Tuning a nanobody against ribosomal protein bS6

The target is small ribosomal subunit protein bS6: MRKYEMMVIIDPELKEEEIKNNIEKLKGIINKNEKGKIESIDEWGKRELAYEIKRKREGYYVIYYFESEPEILEDLKKELRLNKSFLRGLIVRR

The starting nanobody, numbered sequentially along its chain, is: EVQLVESGGGVVQPGGSLRLSCAASGFTYIIITAYWYRQAAGIERELIASIGFRGNRTYVDSVKGRFTISRDNSENTMYLQMNSLRAEDTGLYYCAAFVLSADDGDGLYWGQGTLVTVSS

Predicted starting complex, target first:
Amino acid sequence: MRKYEMMVIIDPELKEEEIKNNIEKLKGIINKNEKGKIESIDEWGKRELAYEIKRKREGYYVIYYFESEPEILEDLKKELRLNKSFLRGLIVRR
Amino acid sequence: EVQLVESGGGVVQPGGSLRLSCAASGFTYIIITAYWYRQAAGIERELIASIGFRGNRTYVDSVKGRFTISRDNSENTMYLQMNSLRAEDTGLYYCAAFVLSADDGDGLYWGQGTLVTVSS
């Protein structure tokens, strides 16, 4: 497995339950079929952006520290692209 | 664009201390996580410490209790305090930063490295 770090920005206007569901969905993708492992998750929570992203000035920031097989990244990128609750997502190999 | 510049490397006796600094320059970005790596001759670069925006820290076992990573967000500077240095700590030390940029410059940025030599 390789080590990754992912930052996501979730729409802060979603209900708290919906935000939690989206956090759990990404956790589920990482843990799929024992091909990944969460090291830790740092929920920054609602933050005012240092710069404007589209039409939202606030975001719900969550940082995932994880290990996975590389194919997990394809599933994460697909979810981030298709799910409109995510305003932004970035993955780097650490 | 973000540029990282390390400083503070040098020659030190075993048991000594050094403080490495990493200055980040550039415009309109947030450093999500700062890292220190080291590379001994003939070996792949190794992540040794990290610190998140909120101060959450990680270390590899070989440096726990001896090294402390820190960051000063007001000066965009990251530090590695190295105590109780050993010969095996000799190597080229790199800082790196996972950056969220206002522009299309998100990602992982690297410094050029600073040399630490622990002479026995």

All structures and binding effects described here come from computation rather than experiment.

The first candidate makes the change I30L in the binder's CDR1 loop, where Ile30 has no steady contact with the target. Would it be worth keeping? Yes, predicted binding improves. Leu30 rests against the target's Trp44, probably because leucine's different branching brings it within reach of the ring. This candidate becomes the baseline, the design that further changes build on.

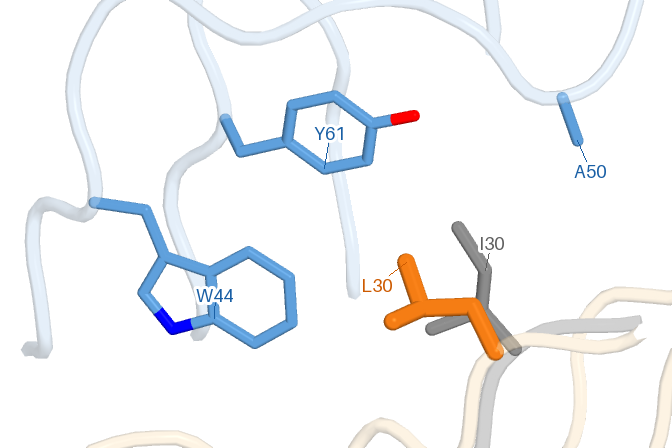
I30L near target Trp44, Ala50 and Tyr61, with the old side chain in gray, the new one in orange and target residues in blue. These views use one predicted model apiece and draw its polar contacts as dashes; the text counts only contacts that most of the models share.

Next come Y29W and A34M together, at two CDR1 positions that make no steady target contact. Is the pair expected to enhance or reduce affinity? It is expected to enhance it, and both changes join the baseline. Trp29 lies against the target's loop residues Leu49, Ala50 and Tyr51, while Met34 stays out of contact. The larger ring is a plausible cause, but the two effects cannot be separated here.

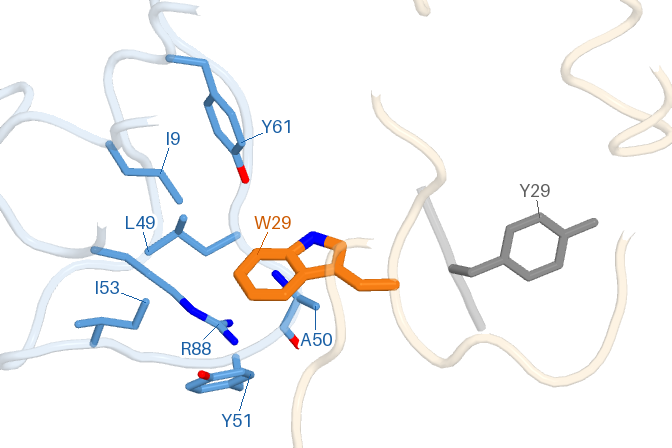
Y29W with target residues including Leu49, Ala50 and Tyr51.

Does W29S, which takes that ring away from target Leu49, Ala50 and Tyr51, reduce affinity? No, the prediction stays about the same. Ser29 touches only Ala50, so the wider loop contact seems to add little in this baseline. Trp29 is retained.

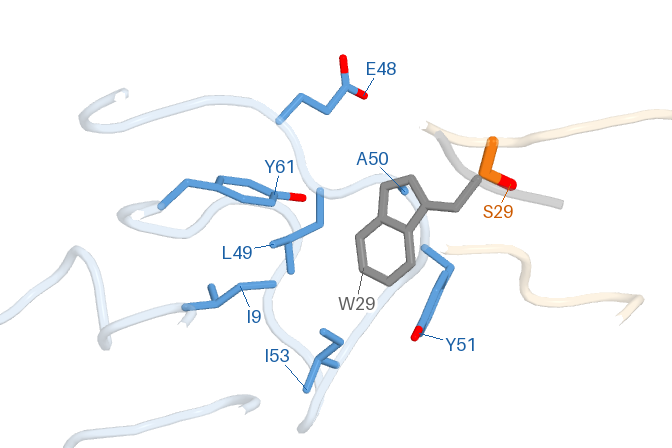
W29S beside the target's Leu49, Ala50 and Tyr51.

In CDR2, the binder's Phe53 leans on target Trp44 and Arg47. Does binding drop with F53A? Yes, it is predicted to drop. Ala53 still meets Trp44 but no longer reaches Arg47, suggesting that a methyl group covers too little of this surface. Phe53 stays.

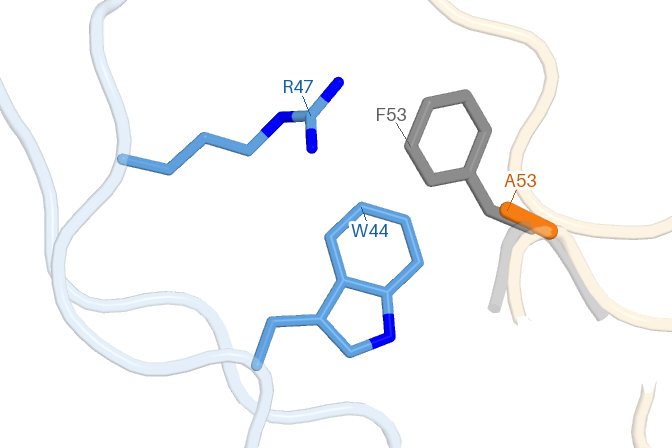
F53A with target Trp44 and Arg47.

In CDR3, Phe98 sits against target Glu5, Met7, Leu90 and Val92, while Asp106 forms a salt bridge with target Arg88 and touches Leu90. Which way does binding move with F98L plus D106I? Sharply downward in the prediction, so the pair is discarded. The binder cannot be placed reliably on the target, which leaves no new contacts to interpret. Losing the ring, the charge or both could be responsible.

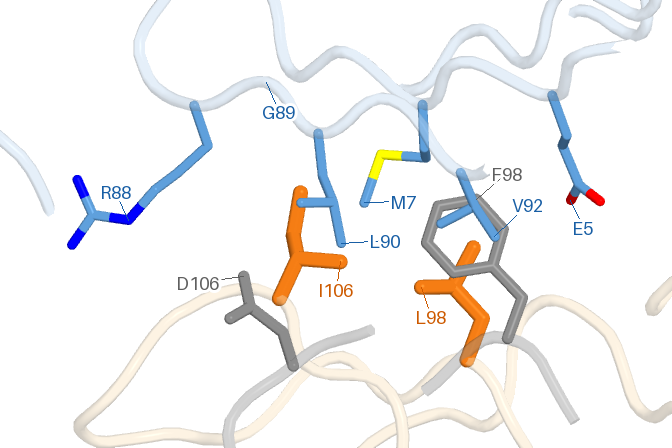
F98L and D106I with target Glu5, Met7, Arg88, Leu90 and Val92.

D106W alone replaces the aspartate that meets target Arg88 and Leu90. Would it be worth adopting? No, predicted binding declines steeply. Trp106 still touches Leu90 but cannot form the salt bridge, and binder Ala102 loses target Tyr51. The binder's Asp104 picks up bonds to Arg88 and Tyr51, apparently without making up for the loss of a small acidic residue at 106.

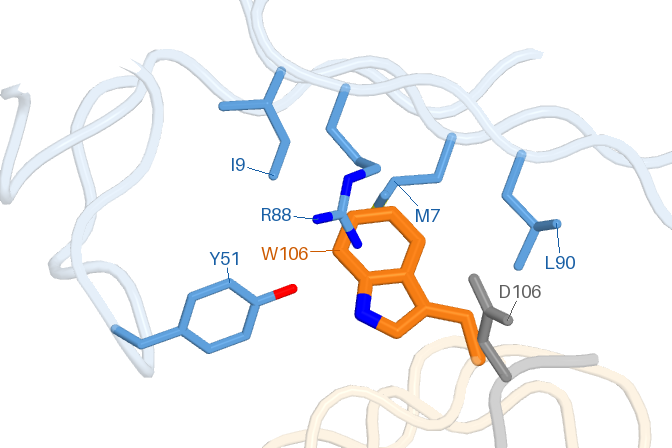
D106W near target Tyr51, Arg88 and Leu90.

F98L now appears by itself, replacing the ring that contacts target Glu5, Met7, Leu90 and Val92. Should we expect higher or lower affinity? Much lower, so Phe98 remains. Leu98 reaches only Glu5 and Val92. Binder Thr33 also loses a hydrogen bond to target Tyr65, and binder Leu108 loses Val92. Being hydrophobic seems insufficient here without the breadth of the ring.

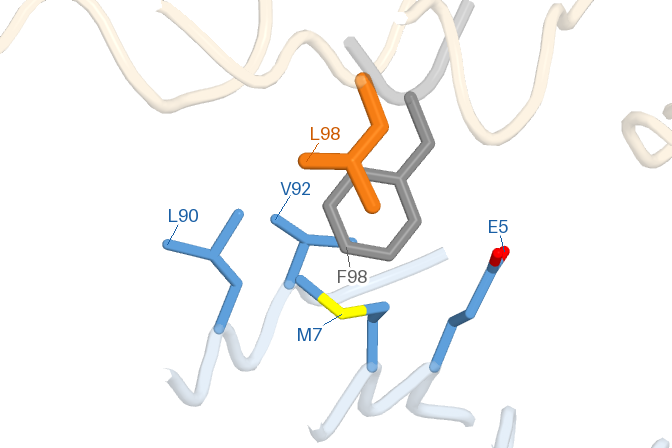
F98L among target Glu5, Met7, Leu90 and Val92.

F98K puts a positive charge in place of the same ring, near the target's acidic Glu5. Does it reduce affinity? Yes, predicted affinity falls greatly, and the change is dropped. No reliable bound arrangement emerges, but a flexible, charged lysine is probably a poor match for target Met7, Leu90 and Val92.

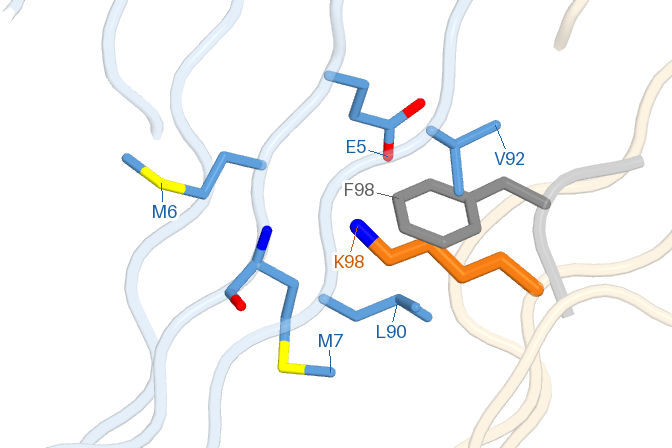
F98K with target Glu5, Met7, Leu90 and Val92.

Gly105 in CDR3 has no lasting contact with the target. Does binding drop in the G105S variant? No, modelled binding climbs, and this becomes the baseline. Ser105 makes no steady contact either, but binder Trp29 now touches target Ile9 and hydrogen-bonds to Tyr61. Serine may restrict the loop and shift how the binder sits, although the contacts do not establish that.

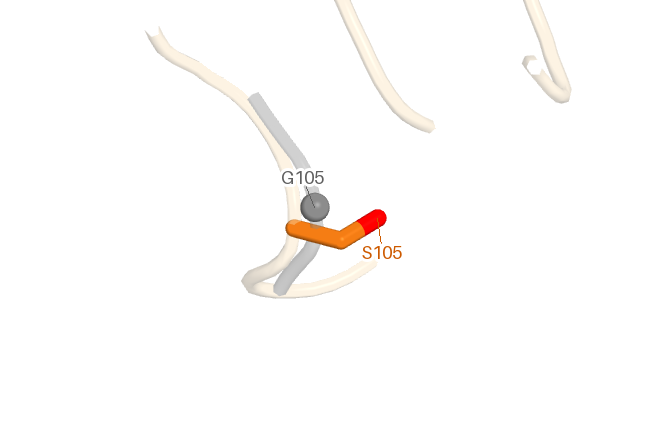
G105S, with no target residue close enough to be drawn.

W29S returns on this baseline, where Trp29 contacts target Ile9, Leu49, Ala50 and Tyr51 and bonds to Tyr61. Which direction does binding take? It is predicted to go far downward, so Trp29 stays. Ser29 only grazes Ala50 and Tyr51, though binder Leu100 gains target Leu90. The same change was neutral earlier, and the likely difference is that the tryptophan now has more interactions to lose.

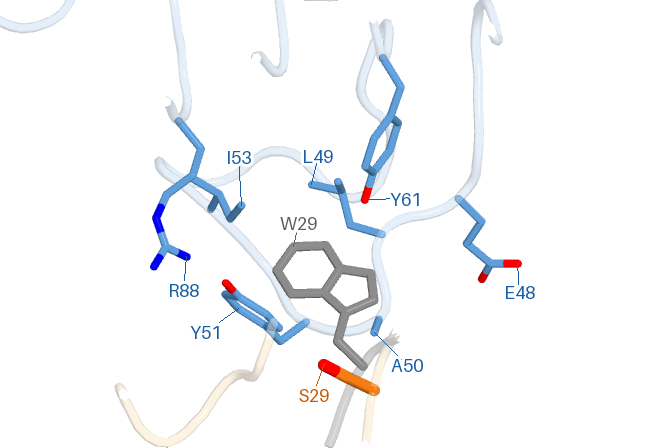
W29S with target Leu49, Ala50, Tyr51 and Tyr61.

Back in CDR2, Phe53 contacts target Trp44 and Arg47, and Asn56 hydrogen-bonds to target Tyr65. Would F53P with N56D be worth keeping? No, computed binding is far weaker. Pro53 retains only Trp44, while Asp56 loses the hydrogen bond and sits near the target's Asp42. Lost packing, charge repulsion and proline's backbone constraint could each contribute.

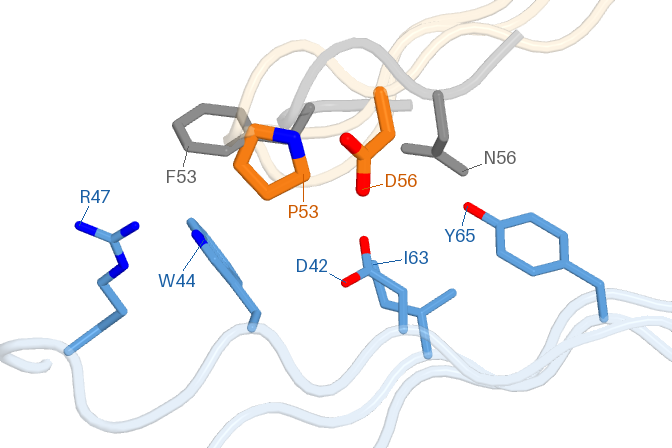
F53P and N56D with target Asp42, Trp44, Arg47 and Tyr65.

The binder's Ile32, in CDR1, nestles against Met7, Trp44 and Ile63 on the target's strands. Is I32N expected to strengthen or weaken binding? To weaken it greatly, so Ile32 is kept. Asn32 holds on to Trp44 and hydrogen-bonds to target Glu5, but gives up Met7 and Ile63. Elsewhere, binder Trp29 trades its bond to Tyr61 for simple packing, and binder Asp104 pairs with Arg88. The new polar contacts seem a poor substitute for filling a hydrophobic patch.

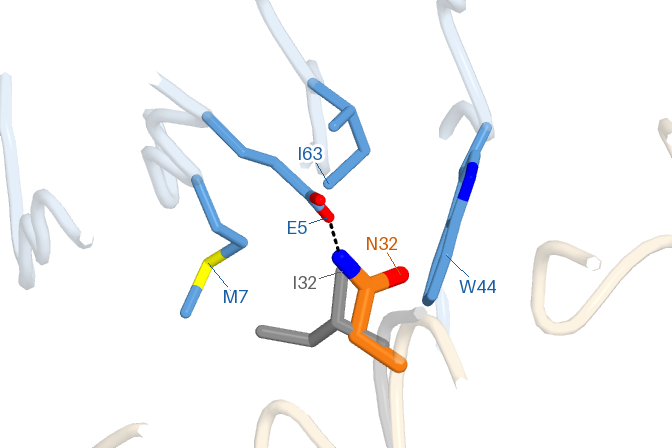
I32N among target Glu5, Met7, Trp44 and Ile63.

Next door, the binder's Thr33 touches and hydrogen-bonds to target Glu5. Does T33R reduce affinity? Yes, by a large predicted margin, and it is set aside. Arg33 contacts Glu5 and Tyr65 and hydrogen-bonds to Tyr65, but forms no salt bridge with Glu5 despite the opposite charge. It may be too long to reproduce threonine's close bond.

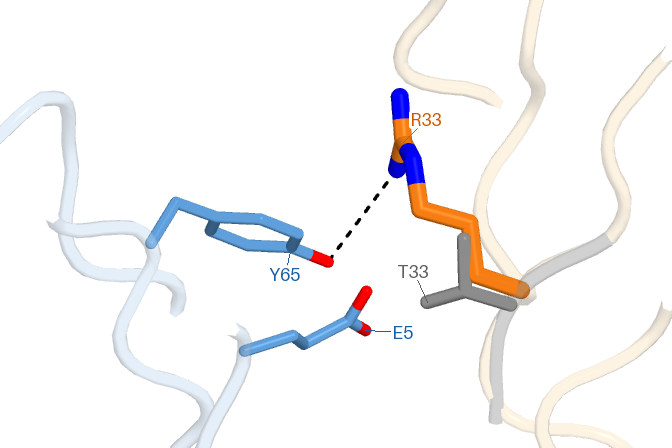
T33R with target Glu5 and Tyr65.

W29V puts a small hydrophobic residue in place of the ring spanning target Ile9, Leu49, Ala50, Tyr51 and Tyr61. Does binding drop? Yes, the prediction is weaker, and the baseline stands. Val29 touches only Tyr51, suggesting that this baseline benefits from tryptophan's reach and hydrogen-bond donor, neither of which valine offers.

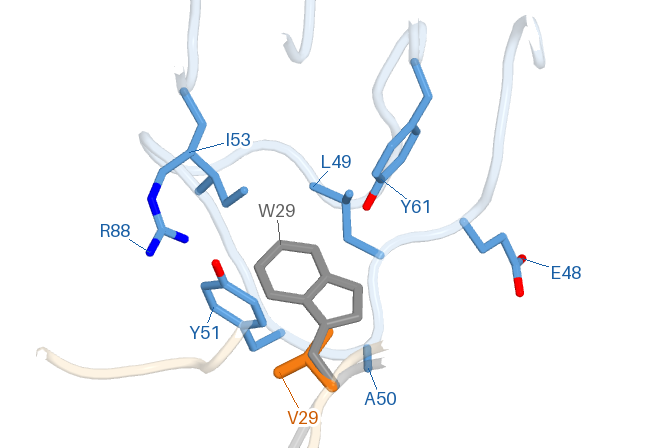
W29V near target Leu49, Ala50, Tyr51 and Tyr61.

Arg54 in CDR2 forms a salt bridge with target Asp42, bonds to the backbone of Glu43 and lies against Trp44. Which way does binding move with the charge reversal R54E? Downward, as modelled, so Arg54 remains. Glu54 keeps Trp44 and pairs with target Arg47, but the links to Asp42 and Glu43 disappear, as do binder Trp29's contacts with Ile9 and Tyr61. The new salt bridge apparently does not repay those losses.

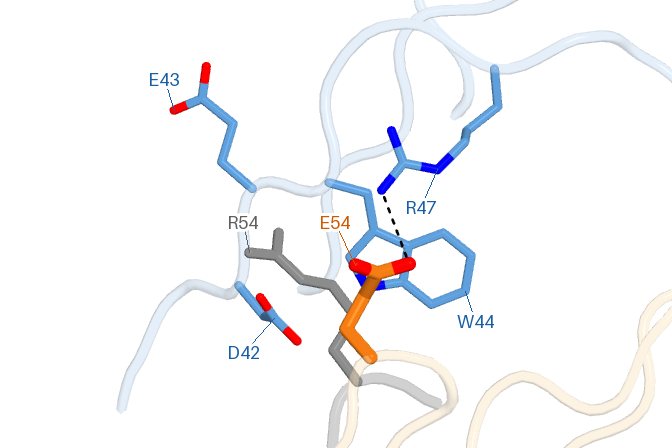
R54E with target Asp42, Glu43, Trp44 and Arg47.

Thr28 in CDR1 only brushes the target's Ala50. Would T28A be worth adopting? No, predicted binding declines. Ala28 has no steady contact, and neighboring Trp29 loses target Ile9, Tyr51 and Tyr61. Threonine may act indirectly, by helping to position the tryptophan.

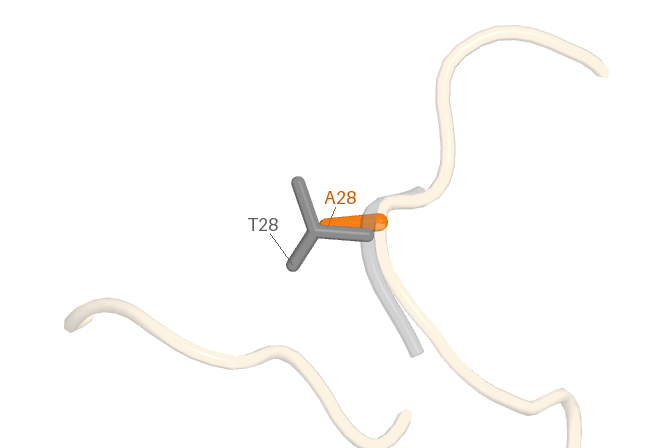
T28A, with no target residue near enough to be shown.

T28G and W29S together alter both that light touch on target Ala50 and the ring that meets Ile9, Tyr61 and the target loop. Is the pair expected to enhance or reduce affinity? To reduce it, and neither change is kept. Neither new residue holds a steady contact. Binder Leu30 and Leu100 gain target Tyr61, Leu100 also gains Leu90, and Ser101 loses its backbone bond to target Arg88. This repacking might explain why the decline is milder than with W29S alone on this baseline.

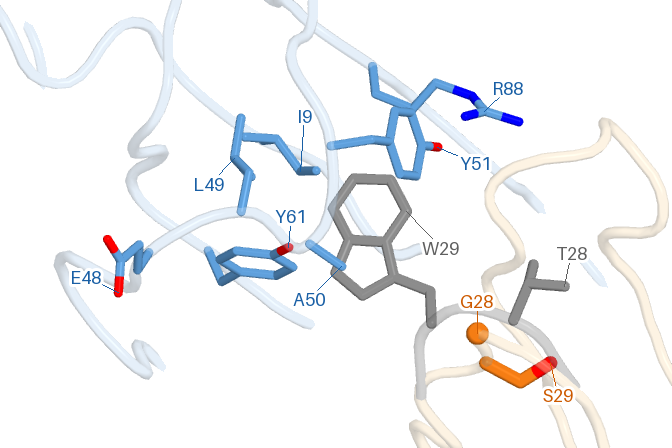
T28G and W29S with target residues including Ile9, Ala50, Tyr51 and Tyr61.

T33D places an acid where the binder's Thr33 hydrogen-bonds to target Glu5. Does it reduce affinity? Yes, the predicted loss is large, and Thr33 stays. Asp33 touches Glu5 and Tyr65 and bonds to Tyr65, but its charge probably repels Glu5. Like arginine, it gives up the hydrogen bond to Glu5.

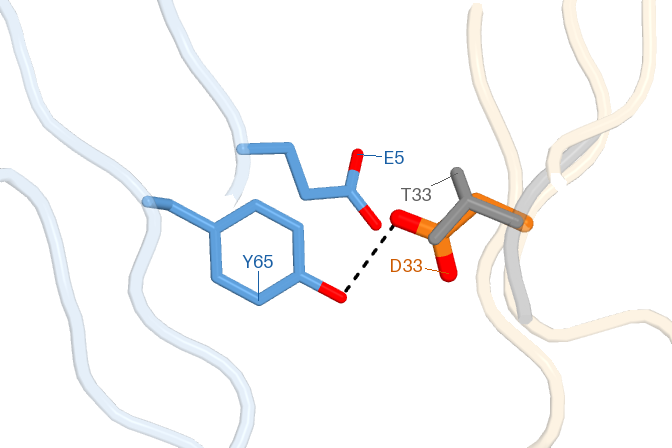
T33D beside target Glu5 and Tyr65.

The best design overall carries Y29W, I30L, A34M and G105S. It is predicted to bind far better than the starting nanobody, and its interface is modelled with confidence.

Its sequence is: EVQLVESGGGVVQPGGSLRLSCAASGFTWLIITMYWYRQAAGIERELIASIGFRGNRTYVDSVKGRFTISRDNSENTMYLQMNSLRAEDTGLYYCAAFVLSADDSDGLYWGQGTLVTVSS

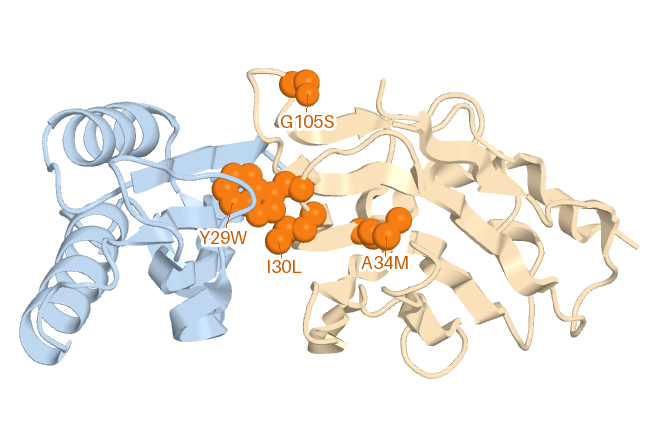
The final complex, with the target in pale blue, the binder in pale orange and side chains that differ from the start as orange spheres.

The predictions favor a binder that covers the hydrophobic face of this target's strands with well-fitted side chains: a broad aromatic at 98 over target Met7, Leu90 and Val92, isoleucine at 32 against Met7, Trp44 and Ile63, and leucine at 30 and phenylalanine at 53 around Trp44. With serine at 105, they also favor tryptophan at 29, reaching from the target's loop to Ile9 and Tyr61, with threonine beside it at 28.

Among polar residues, they favor a small, neutral hydrogen-bond donor at 33 for target Glu5, arginine at 54 for Asp42 and aspartate at 106 for Arg88. They argue against shrinking the aromatics, making 32 polar, putting either charge at 33 or giving up those salt bridges, even when a new contact appears in exchange.